# Mutating a nanobody against a HEAT repeat protein

The target is a HEAT repeat domain-containing protein from Chloroflexota.

Target sequence: MRDPLEIWLQRLRDPDSATRRQAIRQIELIGDTRALGALASLFALDPDLEIRKLAQSVGKAIYQAAERRRANERLAAPPSDPRLKRS

Starting nanobody (VHH), numbered sequentially rather than by an antibody scheme: QVQLQESGGGLVQAGGSLRLSCAASGRTSSIAVMGWFRQAPGKEREFVAAILWAFGITYDADSVKGRFAISRDNAKNTVYLQMNSLKPEDTAVYYCAAGGRTSRASSAEDYDYWGQGTQVTVSS

Modelled complex:
Amino acid sequence: MRDPLEIWLQRLRDPDSATRRQAIRQIELIGDTRALGALASLFALDPDLEIRKLAQSVGKAIYQAAERRRANERLAAPPSDPRLKRS
Amino acid sequence: QVQLQESGGGLVQAGGSLRLSCAASGRTSSIAVMGWFRQAPGKEREFVAAILWAFGITYDADSVKGRFAISRDNAKNTVYLQMNSLKPEDTAVYYCAAGGRTSRASSAEDYDYWGQGTQVTVSS
């Protein structure tokens, strides 16, 4: 069974910009940080400026959401246990 | 097309710090990822750290996490590797690398351009 993210990552290489745009929107809904490299690649190389802008904004949104989840997990940890501080 | 020049390597005692720099020149607008790899004598090249240019997001190898930090200066097209709490096992040639397309920033296959390397030697 194929990972839904992999399907949309493949469509980021579609010659039709409307298909690439749809793939970026689906990747945003999935919200998986595994997509960040592919989105950075679109930002650097996609011939369509609107696709490059969308890839950048979606990549930032995915990253920011992941950072917020990480921050919330730290706030939900048992209070004042130094053994939970990790780097 | 893209040229990478490392600097900042040298000899340092264990526990010390070094900062490596890598300046990119040429056609730098196509860079999606820049990173650092290292190779010790008789060992395979290993991933150290990378940064996704579009987002500023960084990745670190587990062996250096908490001790090394990659950063960048967009205006200078330069990445840095701050290396703290150095150990003899960090002794290696450090290579700067850049790629225009990446799916795994830790994979050397994603990098098209490589510097000549700078030696870091950590004495015990």
């Amino acid at each position: 069974m194929r990972d839904p993210l992999e399907i949309w990552l493949q469509r980021l290489r579609d010659p039709d910009s409307a298909t690439r745009r749809q793939a970026i929107r689906q990747i945003e809904l999935i919200g998986d940080t595994r997509a960040l490299g592919a989105l950075a690649s679109l930002f650097a190389l996609d011939p369509d400026l609107e696709i490059r802008k969308l890839a950048q904004s979606v990549g930032k949104a995915i990253y920011q959401a992941a950072e917020r989840r990480r921050a919330n997990e730290r706030l939900a940890a048992p209070p004042s246990d130094p053994r939970l501080k990790r780097s | 097309q893209v040229q990478l020049q490392e600097s900042g390597g040298g000899l340092v005692q264990a526990g010390g710090s070094l900062r490596l720099s890598c300046a990119a020149s040429g056609r730098t607008s196509s860079i999606a990822v820049m990173g650092w790899f290292r190779q010790a004598p008789g060992k395979e090249r290993e991933f150290v750290a990378a940064i996704l240019w579009a987002f500023g997001i960084t990745y670190d190898a587990d062996s250096v996490k908490g001790r090394f930090a990659i950063s960048r200066d967009n205006a200078k097209n330069t990445v840095y590797l701050q290396m703290n709490s150095l150990k003899p096992e960090d002794t290696a040639v450090y290579y700067c690398a850049a790629g225009g397309r990446t799916s795994r920033a830790s994979s050397a296959e994603d990098y098209d351009y490589w510097g000549q390397g700078t030696q870091v030697t950590v004495s015990s």

All structures and binding outcomes here are computed predictions, not measurements.

## Step 1: V33F

The starting design is the first baseline. Its V33, in CDR1, makes no consistent contact with the target. If V33F is introduced, is binding predicted to drop?

Result: Yes, it is predicted to drop, so V33 stays. The variant cannot be placed reliably on the target. A phenyl ring may be too bulky for the space that valine fills.

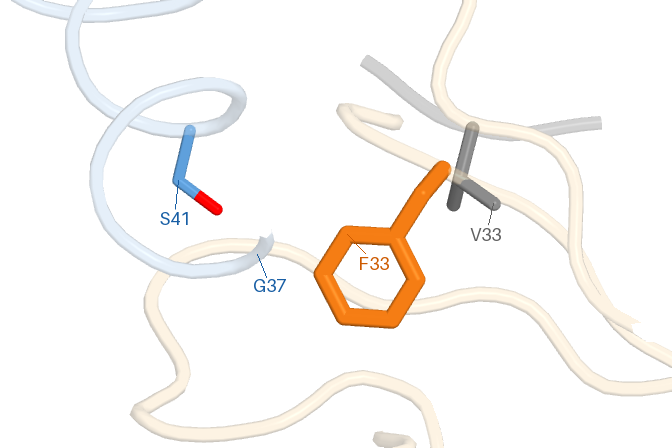
V33F near target G37 and S41, with the old side chain gray, the new one orange and target residues blue. Only one of the repeated predictions is pictured each time, with dashes for its possible hydrogen bonds; the text goes by what most predictions agree on, which may be fewer bonds.

## Step 2: S30D

Binder S30, in CDR1, only grazes target A44 and L45. Does S30D hurt or help predicted binding?

Result: It hurts, and the baseline stands. No dependable binding pose emerges. Aspartate is costly to strip of water, and these nonpolar neighbours probably offer its charge nothing in return.

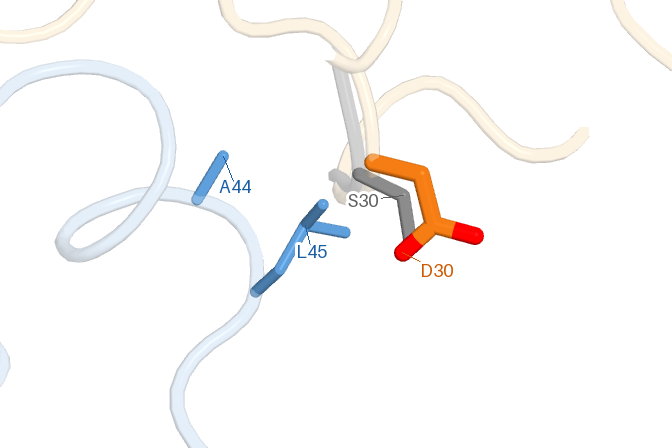
S30D beside target A44 and L45.

## Step 3: S103F

Binder S103 sits in CDR3, without a lasting target contact. Is the binder improved by S103F?

Result: It appears not; predicted binding worsens greatly, and serine is kept. The modelled complex becomes uncertain. No lost contact explains this, though a large ring might crowd the loop where neighbouring binder T102 meets the target.

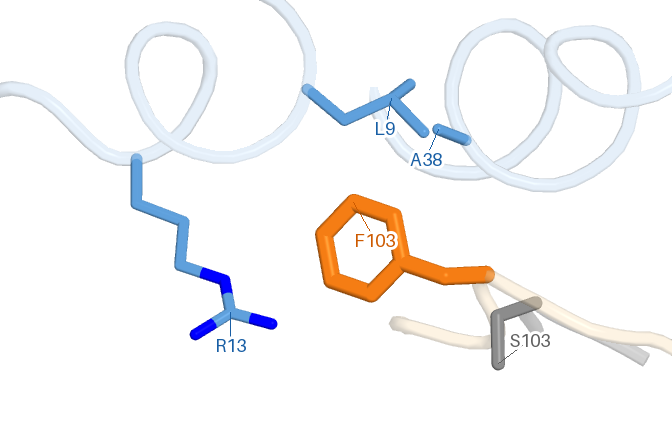
S103F with target L9, R13 and A38.

## Step 4: F55D

Binder F55, in CDR2, nestles among target L36, L39, A40, Q56 and G59. Assume F55D is introduced. Is binding predicted to drop?

Result: Yes, it is predicted to drop sharply, so F55 remains. The variant finds no convincing fit. This largely nonpolar hollow between helices suits an aromatic ring, whereas aspartate would probably leave it underfilled and bury a charge.

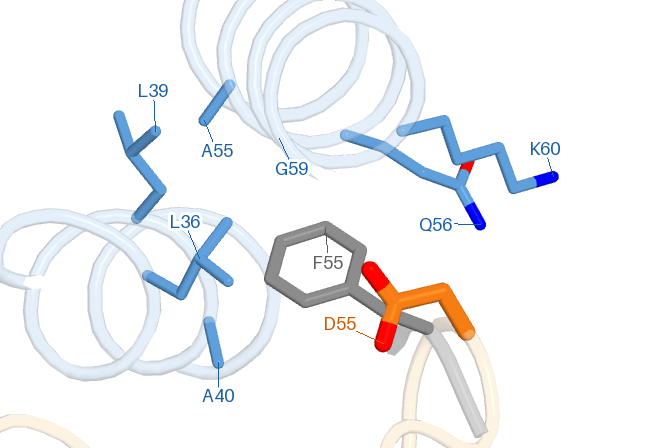
F55D overlaid on the baseline pose, among target L36, L39, A40, Q56 and G59.

## Step 5: S103P

Binder S103 has no regular partner on the target, but follows T102, whose backbone hydrogen-bonds to it. Does S103P hurt or help predicted binding?

Result: It hurts badly and is discarded. The binder's placement is no longer reliable. Proline restricts the backbone and removes its amide hydrogen. Since phenylalanine also fares poorly, this part of CDR3 may need a small, adaptable residue or serine's hydroxyl.

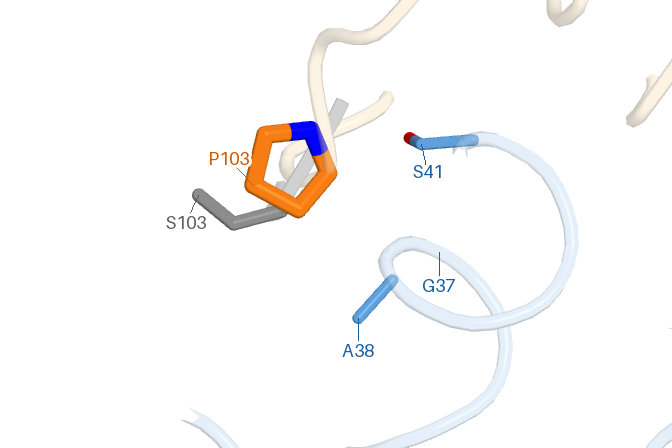
S103P overlaid on the baseline pose, near target G37, A38 and S41.

## Step 6: F55N

The ring of binder F55 lies against target L36, L39, A40, Q56 and G59. Asparagine is polar but neutral. Is the binder improved by F55N?

Result: It appears not; predicted binding is far worse, and the baseline is unchanged. Again the pose is unresolved. Charge alone therefore seems not to explain step 4, and losing the large nonpolar ring is the likelier shared cause.

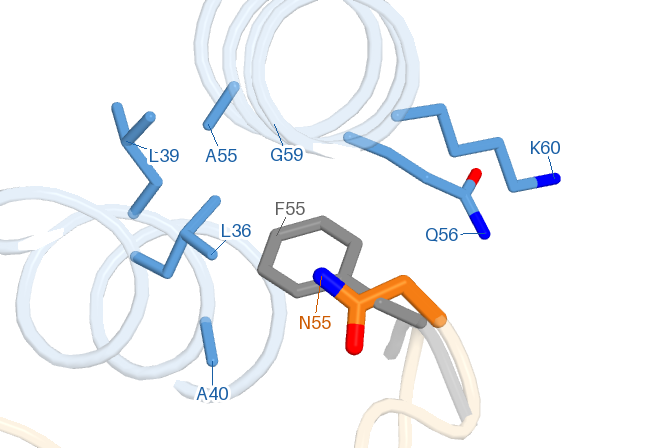
F55N superimposed on the baseline pose, with target L36, L39, A40, Q56 and G59.

## Step 7: I31T

Binder I31, in CDR1, brushes target A44. Suppose I31T is introduced. Is binding predicted to drop?

Result: No, it is predicted to stay about level, and without a gain the baseline keeps I31. T31 touches target A44 just as lightly. Threonine shares isoleucine's branching next to the backbone, which may be enough at this peripheral position.

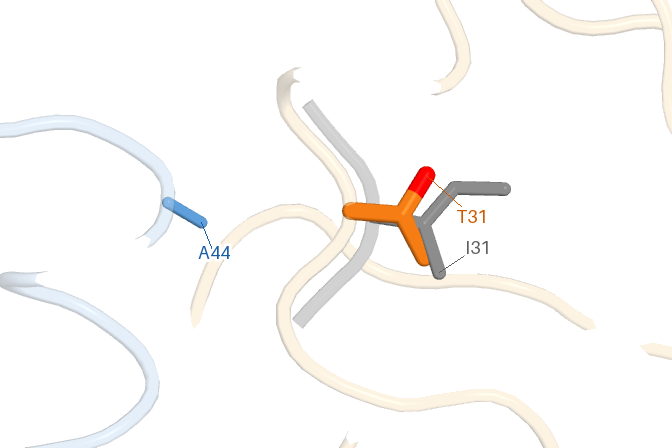
I31T beside target A44.

## Step 8: I57T

Binder I57, in CDR2, rests against target L36 and Y63. Does I57T hurt or help predicted binding?

Result: It hurts greatly, so I57 stays. No trustworthy complex is obtained. The swap tolerated at binder position 31 here affects real hydrophobic packing, and threonine is probably too small and polar to cover the leucine and tyrosine.

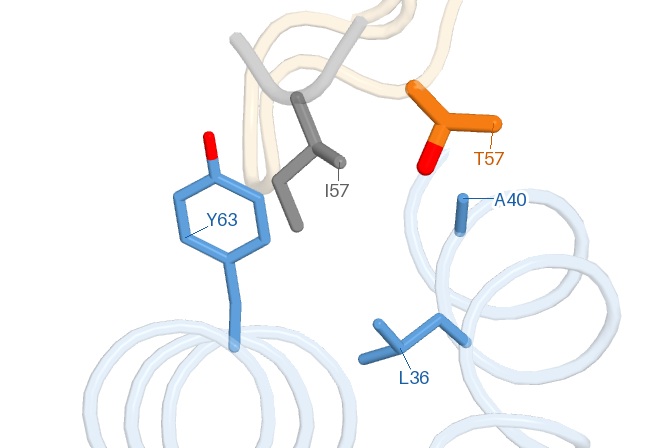
I57T with target L36, A40 and Y63.

## Step 9: R101G

Binder R101, in CDR3, lies along target S41 and L45. Is the binder improved by R101G?

Result: It appears not; predicted binding falls steeply, and arginine is retained. The variant has no well-defined pose. Glycine removes the side chain that does the packing and may also make the loop too flexible.

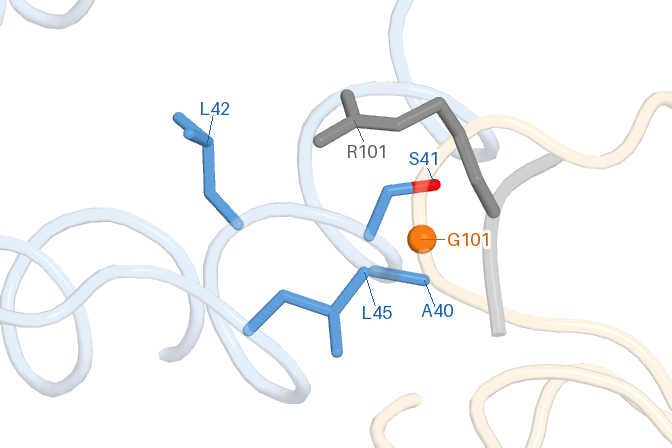
R101G overlaid on the baseline pose, with target A40, S41, L42 and L45.

## Step 10: T102D

Binder T102, in CDR3, sits against target G37. Its backbone hydrogen-bonds to the backbone of target A38 and to target S41. With T102D, is binding predicted to drop?

Result: Yes, it is predicted to drop, and the baseline holds. The new contacts cannot be assigned with confidence. Aspartate could in principle make the same backbone bonds, but its charge probably fits poorly so close to the helix.

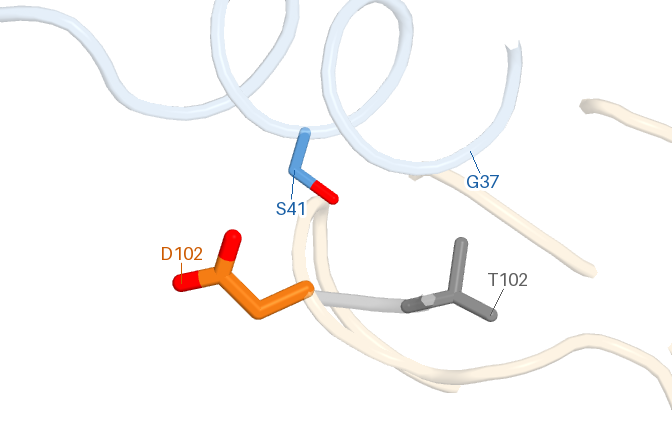
T102D superimposed on the baseline pose, beside target G37 and S41.

## Step 11: I57W

Binder I57 contacts target L36 and Y63, and tryptophan is a much larger hydrophobic residue. Does I57W hurt or help predicted binding?

Result: Neither; the prediction is about the same, so I57 is kept. W57 preserves both contacts and also reaches target T33, A66 and E67. Together with step 8, this suggests that the position needs nonpolar bulk but gains little beyond isoleucine. Wider contact need not mean a better design.

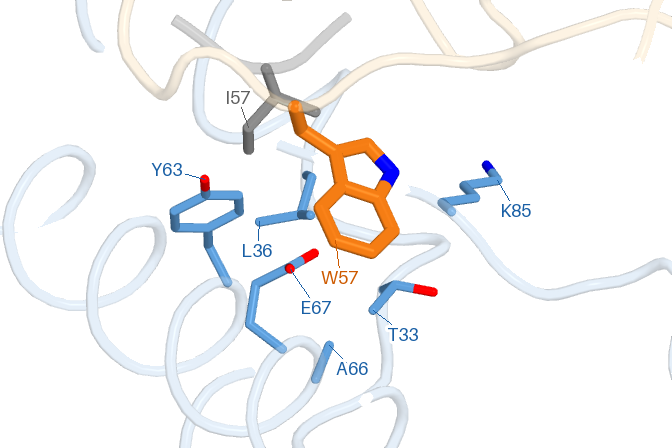
I57W among target T33, L36, Y63, A66 and E67.

## Step 12: I31S

Binder I31 makes only glancing contact with target A44. Is the binder improved by I31S?

Result: It appears not; predicted binding worsens, and I31 remains. The pose becomes doubtful, which so light a contact hardly explains. Because threonine is tolerated and serine is not, a branched side chain may help hold CDR1 in shape.

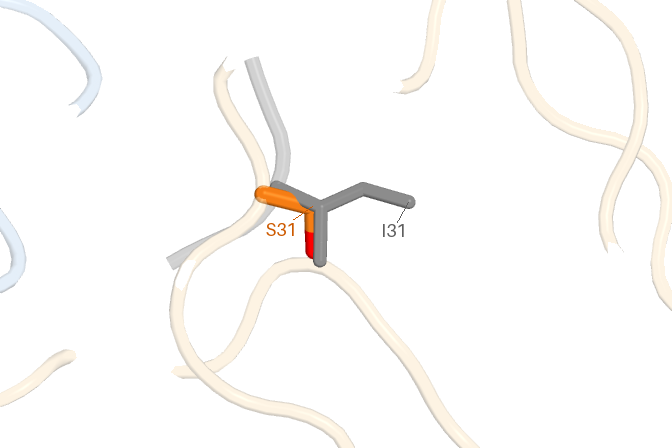
I31S overlaid on the baseline pose, with no target residue close enough to draw.

## Step 13: S29P+F55V

Binder S29, in CDR1, skims target A44, while binder F55 fills the hollow formed by target L36, L39, A40, Q56 and G59. Assume S29P+F55V is introduced. Is binding predicted to drop?

Result: Yes, it is predicted to drop a long way, and neither mutation is kept. No reliable arrangement is found. Valine is nonpolar but small, so losing the ring is a plausible cause, as in steps 4 and 6. Neither mutation is tested alone, however, and proline may contribute.

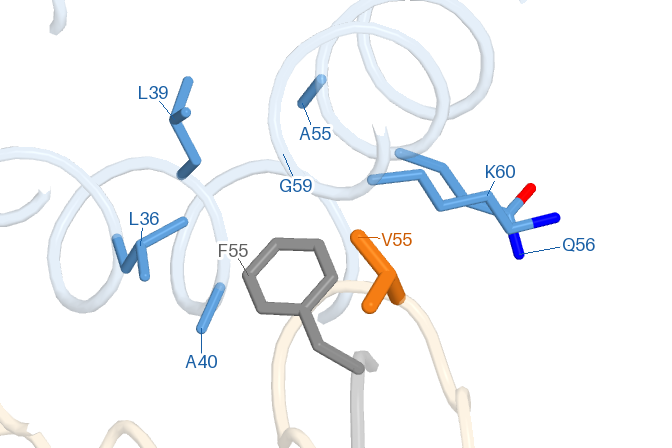
The F55V mutation of the pair, with target L36, L39, A40, Q56 and G59.

## Step 14: S29R

The short side chain of binder S29 is only just in contact with target A44. Does S29R hurt or help predicted binding?

Result: It helps, and S29R enters the baseline. R29 lies near target R52, although two positive charges would normally repel. The contacts do not explain this gain.

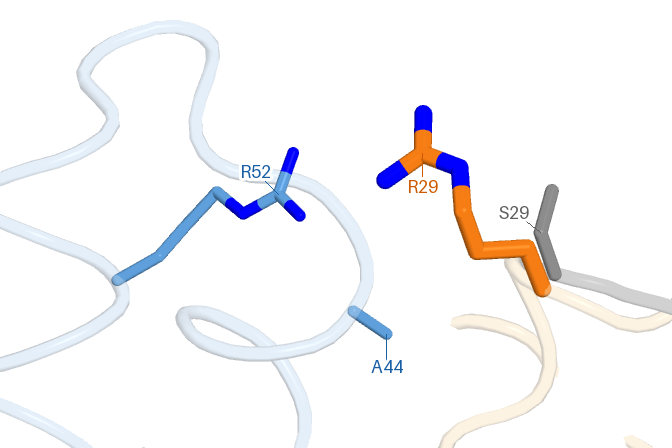
S29R with target A44 and R52.

## Step 15: D110S

Binder D110, in CDR3, does not consistently touch the target. Is the baseline, now carrying S29R, improved by D110S?

Result: It appears not; predicted binding worsens, so D110 stays. S110 has no steady contact either, but the loop's other contacts change: binder G100 gains a backbone hydrogen bond to target S41, while binder R101 loses its packing there. Aspartate may therefore act indirectly, by supporting the shape of CDR3.

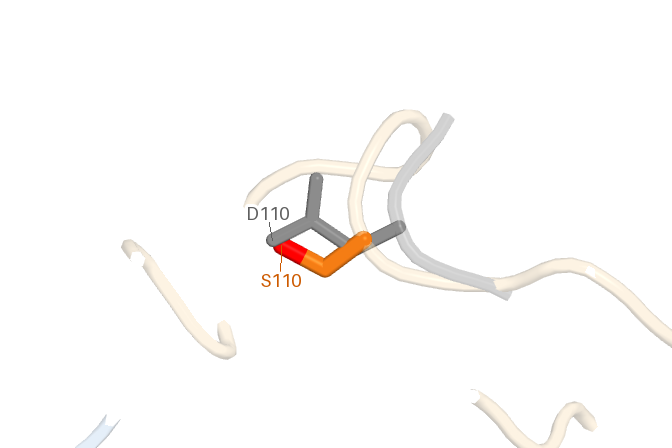
D110S, with no target residue near enough to be shown.

## Step 16: R101L

Binder R101 leans on target S41 and L45. Suppose R101L puts a shorter, nonpolar side chain there. Is binding predicted to drop?

Result: Yes, it is predicted to drop heavily, and the baseline keeps R101. The binder adopts a different pose, with L101 against target L36. Hydrophobic character alone seems insufficient, and the original arrangement may depend on arginine's reach and polar tip.

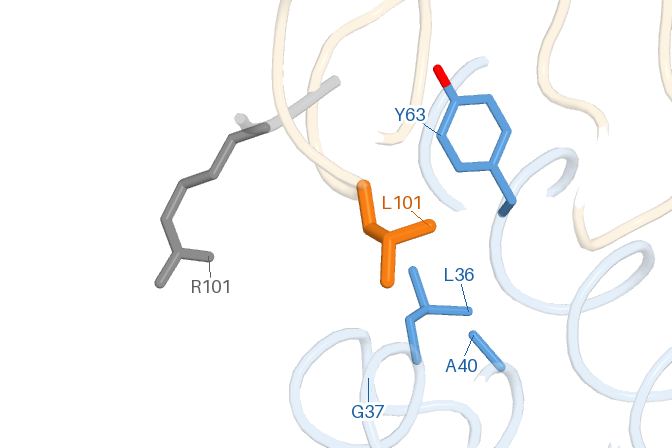
R101L with the baseline binder overlaid on the variant's pose, showing target L36, G37, A40 and Y63.

## Step 17: S30Y

Binder S30 lies at the fringe of target A44 and L45, scarcely touching them. Does S30Y hurt or help predicted binding?

Result: It helps, and the baseline now carries S29R+S30Y. Y30 packs against target L45. An aromatic ring probably covers this leucine in a way that neither small serine nor the charged aspartate of step 2 can.

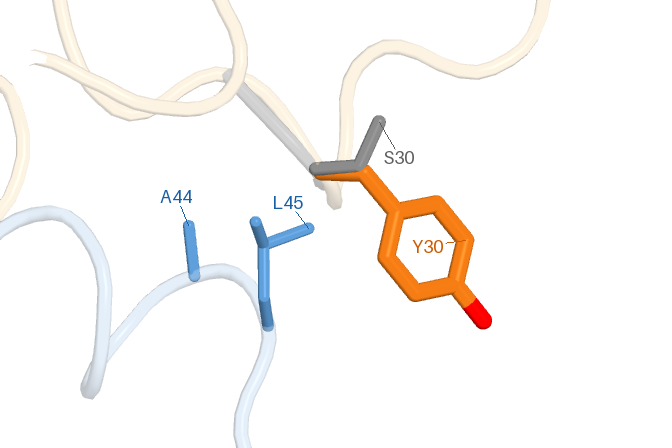
S30Y beside target A44 and L45.

## Step 18: F55W+G100S

Binder F55 contacts target L36, L39, A40, Q56 and G59. Binder G100, in CDR3, lightly touches target S41, A44 and L45. Is the binder improved by F55W+G100S?

Result: It appears so; predicted binding rises, and both mutations join the baseline. W55 keeps the old ring's contacts, reaches target K60 and hydrogen-bonds to the backbone of target Q56. S100 settles against target L45, while binder I57 loses its contact with target L36.

Tryptophan offers a larger ring and an NH donor, which plausibly suit a nonpolar hollow with a backbone carbonyl within reach. Serine may steady CDR3. Because the mutations arrive together, neither can take the credit alone.

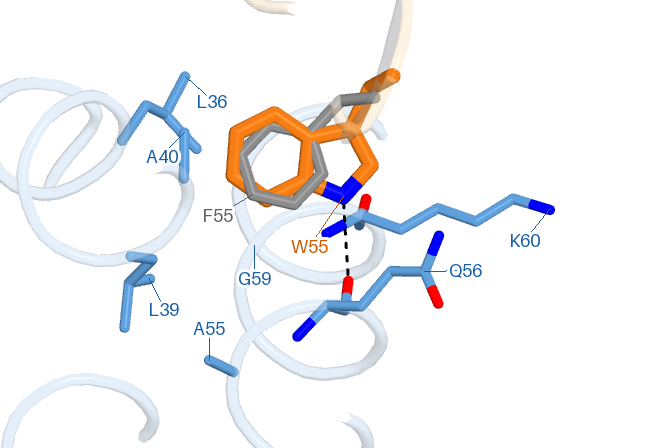
The F55W mutation of the pair, among target L36, L39, A40, Q56, G59 and K60.

## Step 19: R101K

In this baseline, binder R101 packs against target S41 and L45, and also against target R13 despite their like charges. Assume R101K is introduced. Is binding predicted to drop?

Result: Yes, it is predicted to drop, so arginine stays. K101 retains only the contact with target L45. Positive charge seems not to be enough, and arginine's long side chain with its flat guanidinium end may supply packing that glycine, leucine and lysine all lack.

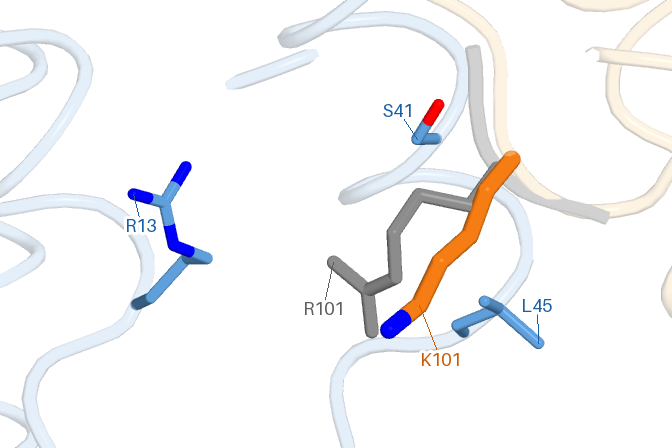
R101K with target R13, S41 and L45.

## The final design: S29R+S30Y+F55W+G100S

The best design overall is the baseline set in step 18. It is predicted to bind far better than the starting nanobody, and its interface is modelled with confidence.

Final sequence: QVQLQESGGGLVQAGGSLRLSCAASGRTRYIAVMGWFRQAPGKEREFVAAILWAWGITYDADSVKGRFAISRDNAKNTVYLQMNSLKPEDTAVYYCAAGSRTSRASSAEDYDYWGQGTQVTVSS

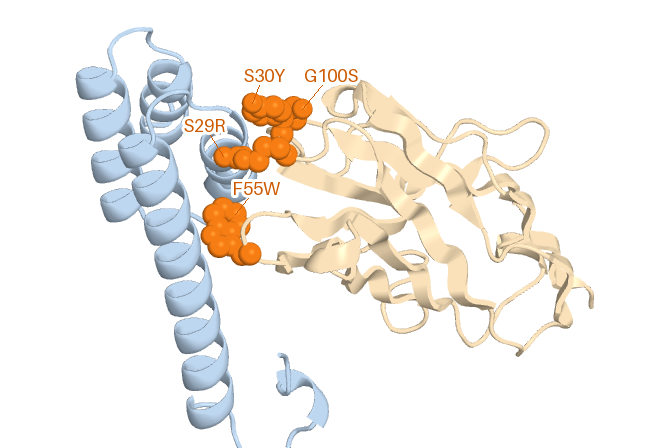
The final complex, with the target pale blue, the binder pale orange and the side chains that differ from the start as orange spheres.

## What this target wants from a binder

The predictions favor hydrophobic CDR2 side chains against the target's helices. Binder position 55 does best with a large aromatic residue in the hollow lined by target L36, L39, A40, Q56 and G59. Position 57 prefers a sizeable nonpolar residue against target Y63, with isoleucine doing about as well as tryptophan. Binder A32, L52 and A54 complete the packing around target A40, though no step tests them.

In CDR3, the predictions favor arginine at 101, against target R13, S41 and L45, and threonine at 102, whose backbone bonds to target A38 and S41. Target L45 is also covered by tyrosine at binder position 30 and by serine at 100, the latter tested only alongside F55W. Arginine at binder position 29 is favored for reasons that remain unclear.

The predictions argue against small or polar replacements at binder positions 55 and 57, aspartate at 30 or 102, and even a conservative lysine at 101. They also favor keeping binder V33, S103, D110 and a branched residue at 31, which touch the target little but may shape the loops that do.